# Side-chain replacements in a minibinder against methylated-DNA--protein-cysteine methyltransferase

The target was methylated-DNA--protein-cysteine methyltransferase.

Target sequence: MDEFENEPTKEQKIWQVVAAIPPGNVASYGQVAAMAGLGRQARFVGQALGKLPAGHSIPWHRVLRSNGQIAFPEGTETRQLQTEKLRLEGVEVNKGKVSMKRFQWQP

Starting binder sequence: NEEEALAESNPEEYLRQLFARDYPSDDEYMDAARRAMDRVRDNPRGRRALARHGPAAVERVRRRGAFLDASILEDTIEELAAQ

A model of the two together, with the target as the first chain:
Amino acid sequence: MDEFENEPTKEQKIWQVVAAIPPGNVASYGQVAAMAGLGRQARFVGQALGKLPAGHSIPWHRVLRSNGQIAFPEGTETRQLQTEKLRLEGVEVNKGKVSMKRFQWQP
Amino acid sequence: NEEEALAESNPEEYLRQLFARDYPSDDEYMDAARRAMDRVRDNPRGRRALARHGPAAVERVRRRGAFLDASILEDTIEELAAQ
Repeated sequence: MDEFENEPTKEQKIWQVVAAIPPGNVASYGQVAAMAGLGRQARFVGQALGKLPAGHSIPWHRVLRSNGQIAFPEGTETRQLQTEKLRLEGVEVNKGKVSMKRFQWQP
Repeated sequence: NEEEALAESNPEEYLRQLFARDYPSDDEYMDAARRAMDRVRDNPRGRRALARHGPAAVERVRRRGAFLDASILEDTIEELAAQ
């Protein structure tokens, strides 16, 4: 039955788009949804990124709000990890915000 | 239908009613919010009403600890309000 279902799932489409974001670039949740063929269904992006197994290599840290803000509150471990990962790639992060003008992926 | 008629004639009341409802899950809330945005997106009064009432809805989701959902909802509201 596995050959019957070789179309990528919504989740797989999202992961493929996110995996394509180069280091040093970012994308918004809406941008990822649109590129994955999901239109305005940005909630699926959040769901798909929340289901990433430990040890994955999908660069979830490169996905932000449309205004460049990290989605997680100040002080959370996830916010700190995302900030660190972005900075290691040369992305400036100031009080949880990234300049989309400078860093937004333009594929 | 009656929801579409209300959304067109009185989007303030429509959004107030919709966002005040109790939903079983964040997914259902997000689906309802998305449908509401689609119904008001082409109505300038509706977009203003969304900018006015949407932030309370976002805060409700954020207070439940659904930070990613709240951020996505807020992005969508801001996108529509900018049109």

All structures and binding effects described here were predicted by computation, and none was measured.

1. Glu74Arg was predicted to be highly unfavorable for binding relative to the starting design, the first parent. Glu74, on binder helix 5, had rested against target Arg65 and formed a salt bridge with it. The variant could not be placed reliably on the target, but the charge reversal probably turned attraction into repulsion.

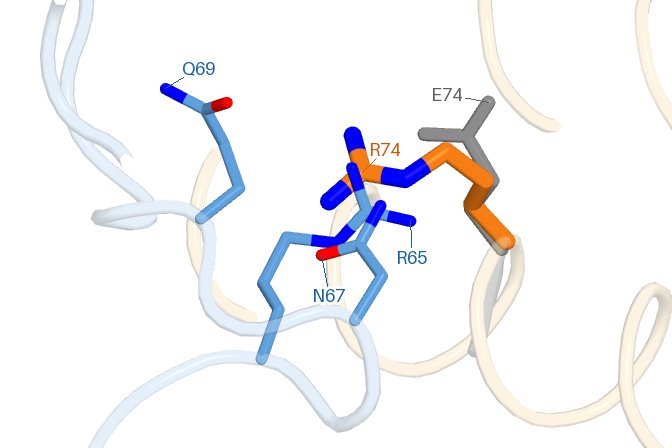
Glu74Arg is laid onto the parent's pose near target Arg65, Asn67 and Gln69, with the old side chain gray, the new one orange and target residues blue. Here and below, any dashes link polar atoms that lie close in one sampled model; the text counts only contacts that most of the models share.

2. Ser71Trp was expected to weaken the complex with the target. The small helix 5 serine had touched target Arg65 and Ala71 and hydrogen-bonded to the Ala71 backbone. No dependable binding arrangement emerged with tryptophan, whose large ring may not have fitted there. The parent was kept.

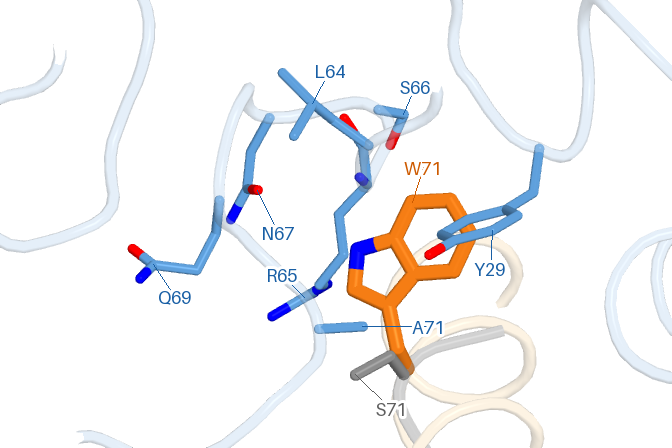
Ser71Trp is overlaid on the parent's pose, with target Tyr29, Arg65 and Ala71 nearby.

3. With Asp38Glu and Leu68His in place, predicted binding was much stronger than for the parent. On helix 3, Glu38 kept the salt bridge that aspartate had made with target Arg40. On helix 5, His68 retained leucine's contacts with target Tyr29 and Gly46, reached target Leu49 and Phe72, and added a hydrogen bond to Tyr29. Nearby contacts shifted too: binder Phe67 met target Ala71, while binder Ser71 lost its hold on that residue. Histidine's ability to both pack and hydrogen-bond could explain the gain, but neither replacement was tested alone. Both were carried forward.

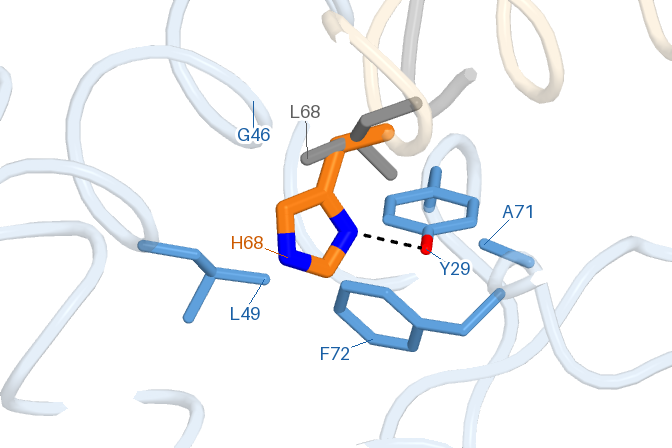
Leu68His is shown among target Tyr29, Gly46, Leu49, Ala71 and Phe72.

4. Met30Leu was computed to be favorable for binding. Met30, on helix 3, had leaned on target Arg43, whereas leucine made no lasting contact with the target. Binder Arg34 now lay against Arg43, but binder Asp31 lost its salt bridge to that residue, and binder Asp27 lost its hydrogen bond to target Gln47. These contacts did not explain the improvement. The variant became the parent.

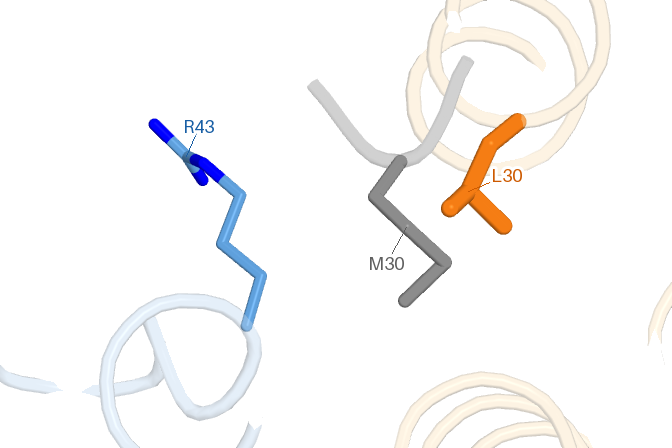
Met30Leu is shown beside target Arg43.

5. Together, Arg34Met and Asp75Glu were expected to weaken the complex greatly. Met34, on helix 3, stayed against target Arg43 without the former like charge. On helix 5, Glu75 preserved aspartate's hydrogen bonds to target Ser66 but lost both the salt bridge and the packing with target Arg65. The longer acid may have been unable to serve both partners, although its effect could not be separated from that of Met34. Neither replacement was kept.

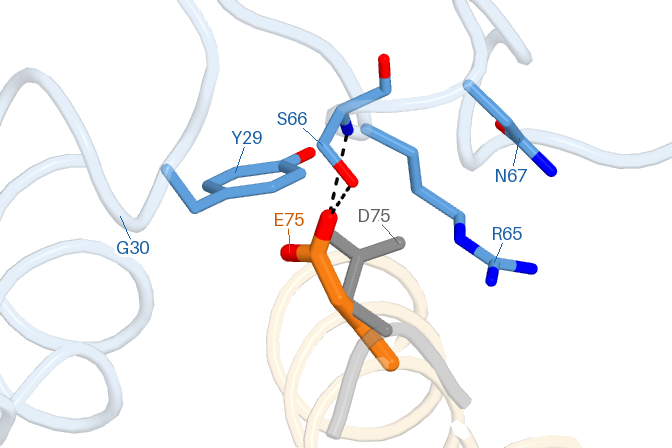
Asp75Glu is shown with target Tyr29, Arg65, Ser66 and Asn67.

6. With Glu38Gly and Arg41Tyr, modelled binding was much weaker than for the parent. Both helix 3 positions had faced target Arg40, with Glu38 forming a salt bridge and Arg41 lying against it despite their shared charge. Neither new residue engaged the target consistently. The lost contacts probably mattered, and glycine may also have loosened the helix. The pair was dropped.

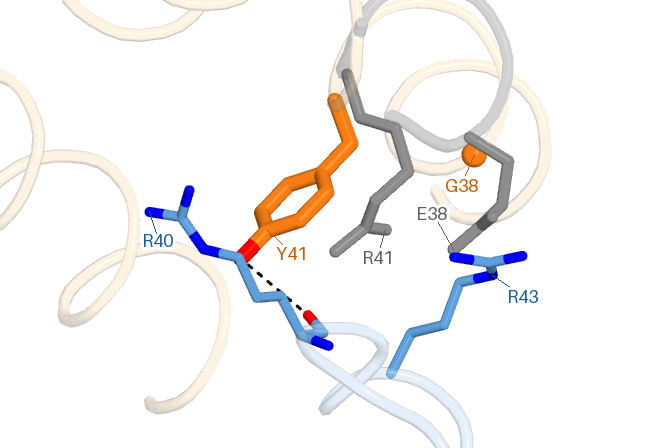
Arg41Tyr and Glu38Gly appear near target Arg40 and Arg43, with the parent laid onto the variant's pose.

7. Ser71Val was predicted to be strongly unfavorable for binding. In this parent, serine touched target Arg65, while the valine variant's position on the target was uncertain. Valine lacks a hydroxyl, branches close to the backbone and is larger than serine. Taken with the tryptophan result, this suggested little spare room at binder position 71, where serine stayed.

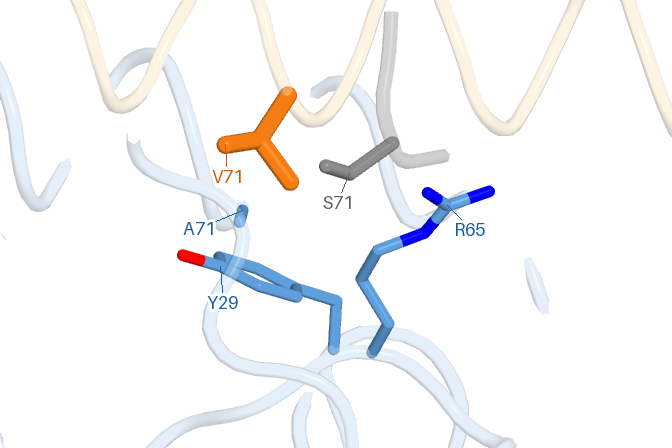
Ser71Val is shown with target Tyr29, Arg65 and Ala71.

8. Phe67Gly was expected to destabilize the complex severely. The phenyl ring on helix 5 had covered target Ala71, Phe72 and Pro73, a nonpolar stretch of loop. The model of the variant was too uncertain to assign contacts, but removing the side chain presumably sacrificed that hydrophobic packing and made the helix more flexible. Phe67 was retained.

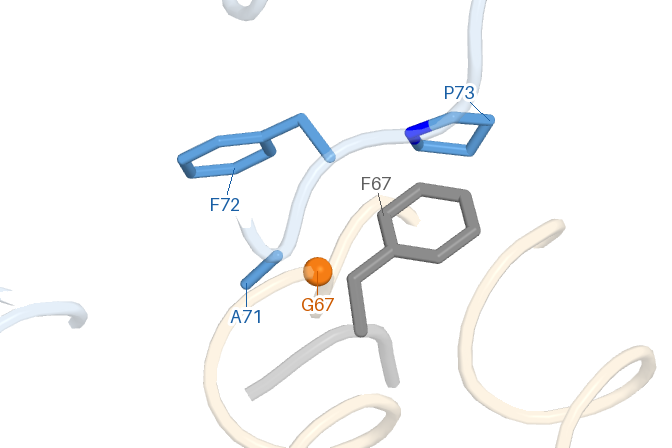
Phe67Gly is shown opposite target Ala71, Phe72 and Pro73.

9. With Phe67Ile in place, computed binding fell far below that of the parent. Isoleucine still touched target Ala71 and Phe72 but no longer reached Pro73. Hydrophobic character alone thus seemed insufficient, perhaps because a short, branched side chain cannot lie over proline as a flat ring can. The parent was unchanged.

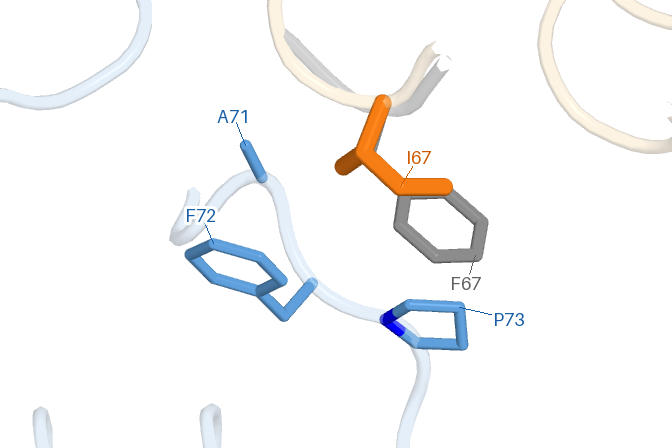
Phe67Ile is shown next to target Ala71, Phe72 and Pro73.

10. Phe67His was very unfavorable for predicted binding. Histidine kept phenylalanine's contacts with target Ala71, Phe72 and Pro73, so the local contacts did not account for the drop. A smaller, more polar ring may have been a poorer match for this nonpolar surface. Farther away, binder Glu38 lost its salt bridge with target Arg40. The variant was set aside.

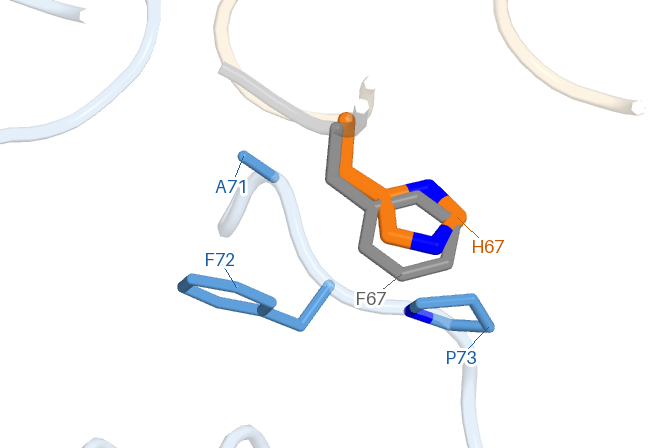
Phe67His is shown facing target Ala71, Phe72 and Pro73.

11. Ser71Thr combined with Asp75Glu was expected to weaken the complex substantially. Both parent residues had contacted target Arg65, Asp75 through a salt bridge, and Asp75 had also hydrogen-bonded to target Ser66. The variant yielded no trustworthy bound structure. Each replacement preserved a functional group while adding a carbon, which suggested tight geometric demands on this part of helix 5, though either could have been responsible. Neither was carried forward.

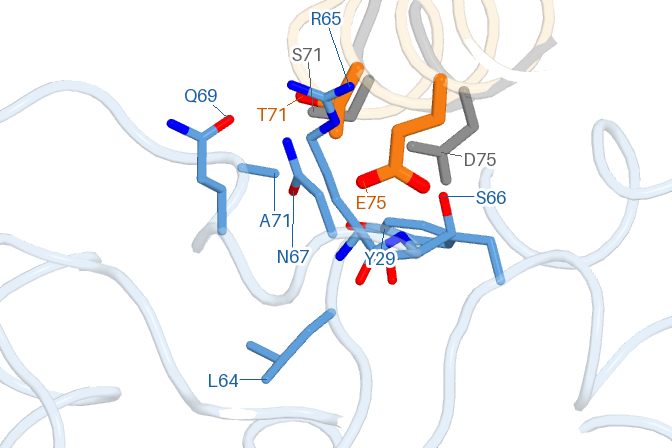
Asp75Glu and Ser71Thr are superimposed on the parent's pose near target Tyr29, Arg65, Ser66 and Ala71.

12. With Glu74Thr, binding was predicted to be far weaker than for the parent. Threonine remained against target Arg65 but could not form glutamate's salt bridge. Along with the earlier arginine replacement, this implied that the negative charge mattered beyond simple contact. Glu74 stayed.

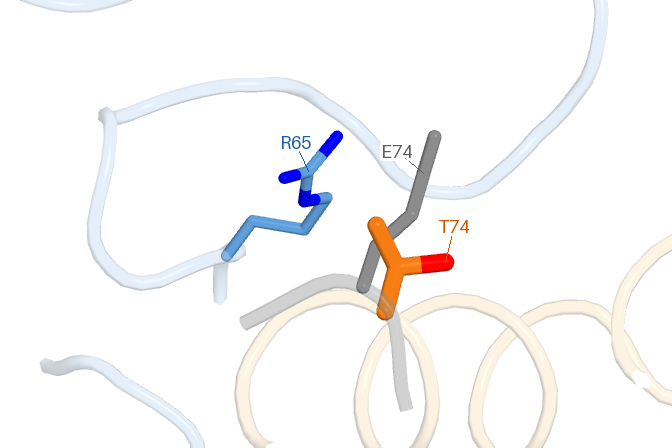
Glu74Thr is shown beside target Arg65.

13. Arg41Glu was modelled as unfavorable for binding. It exchanged a like charge near target Arg40 for a salt bridge, but binder Glu38 lost its own bridge to that arginine. The two acids may have competed for one partner. Other changes were mixed: binder Asp31 gained a salt bridge with target Arg43, while binder His68 lost contact with target Gly46. The binder kept Arg41.

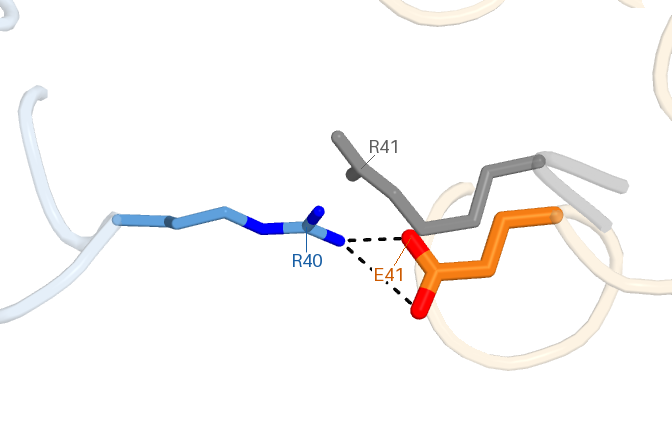
Arg41Glu is shown beside target Arg40.

14. Arg34Glu was expected to strengthen the complex with the target. Binder Arg34 had held a positive charge against target Arg43, and glutamate kept the packing while forming a salt bridge. Binder Asp31 also regained its bridge to Arg43, and binder Asp27 its hydrogen bond to target Gln47, although binder His68 no longer touched target Gly46. Turning repulsion into attraction probably helped seat helix 3. This variant became the parent.

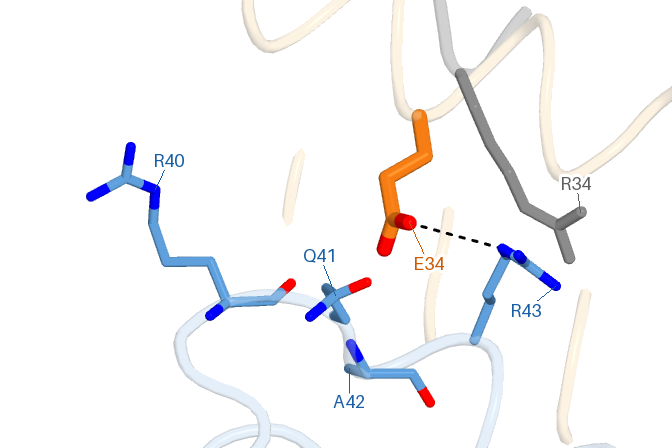
Arg34Glu is shown with target Arg40, Gln41, Ala42 and Arg43.

15. With Asp31Trp and Phe67Ile in place, predicted binding was weaker than for the parent. Trp31, on helix 3, spread across target Arg43, Phe44 and Gln47 but gave up aspartate's salt bridge. Target Arg43 also lost its bridge to binder Glu34 and paired with binder Asp27 and Asp69 instead. Ile67 again missed target Pro73 and likely contributed to the decline. Because isoleucine had been tested alone only in an earlier parent, the effect of Trp31 remained unclear. Both were discarded.

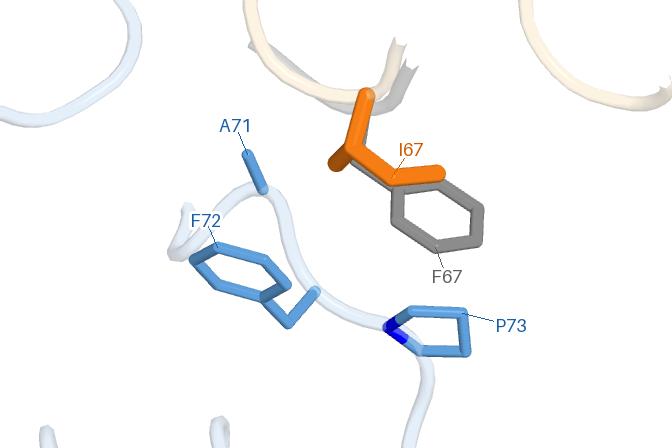
Phe67Ile is shown alongside target Ala71, Phe72 and Pro73.

16. Phe67Met was computed to be unfavorable for binding. Methionine reached target Pro73 but lost target Ala71 and Phe72, and among other shifts, binder Glu34 lost its salt bridge with target Arg43. A flexible nonpolar chain apparently covered the loop less well than the broad phenyl ring. The parent was retained.

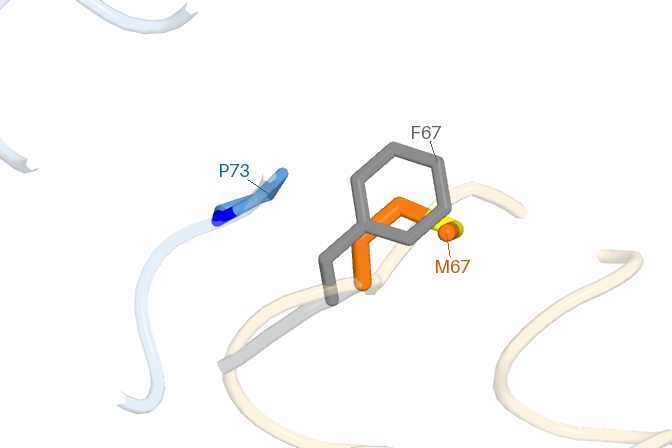
Phe67Met appears near target Pro73, with the parent laid onto the variant's pose.

The best design overall was variant 14, which carried Met30Leu, Arg34Glu, Asp38Glu and Leu68His. It was predicted to bind far better than the starting design, and its interface was modelled with confidence.

Final binder sequence: NEEEALAESNPEEYLRQLFARDYPSDDEYLDAAERAMERVRDNPRGRRALARHGPAAVERVRRRGAFHDASILEDTIEELAAQ

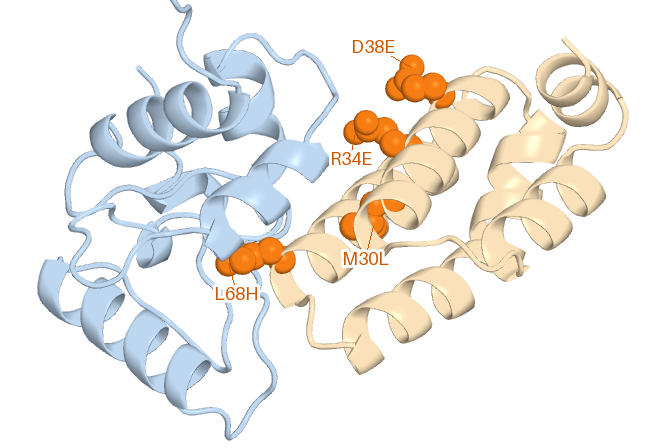
The final complex is shown with the target pale blue, the binder pale orange and the side chains that differ from the start as orange spheres.

The predictions favored a binder that met the target's arginines with acidic side chains. On binder helix 3, Asp31 and Glu34 paired with target Arg43, Glu38 paired with target Arg40, and Asp27 hydrogen-bonded to target Gln47. On binder helix 5, Glu74, Asp75 and Glu78 formed salt bridges with target Arg65, with Asp75 also hydrogen-bonding to target Ser66.

The rest of helix 5 supplied the modelled packing. The favored design had a nonpolar aromatic ring at position 67 over target Ala71, Phe72 and Pro73, a histidine at 68 that both touched and hydrogen-bonded to target Tyr29, and a small serine at 71. Binder Ile72, which was never varied, lay against target Tyr29, Ala42, Arg43 and Val45.

The predictions argued against enlarging binder Ser71, removing the charge of Glu74, giving position 67 a smaller or more polar side chain, or adding an acid at 41 beside Glu38. Variants that lengthened Asp75 or removed the acid at 31 or 38 also fared worse, although each carried a second replacement.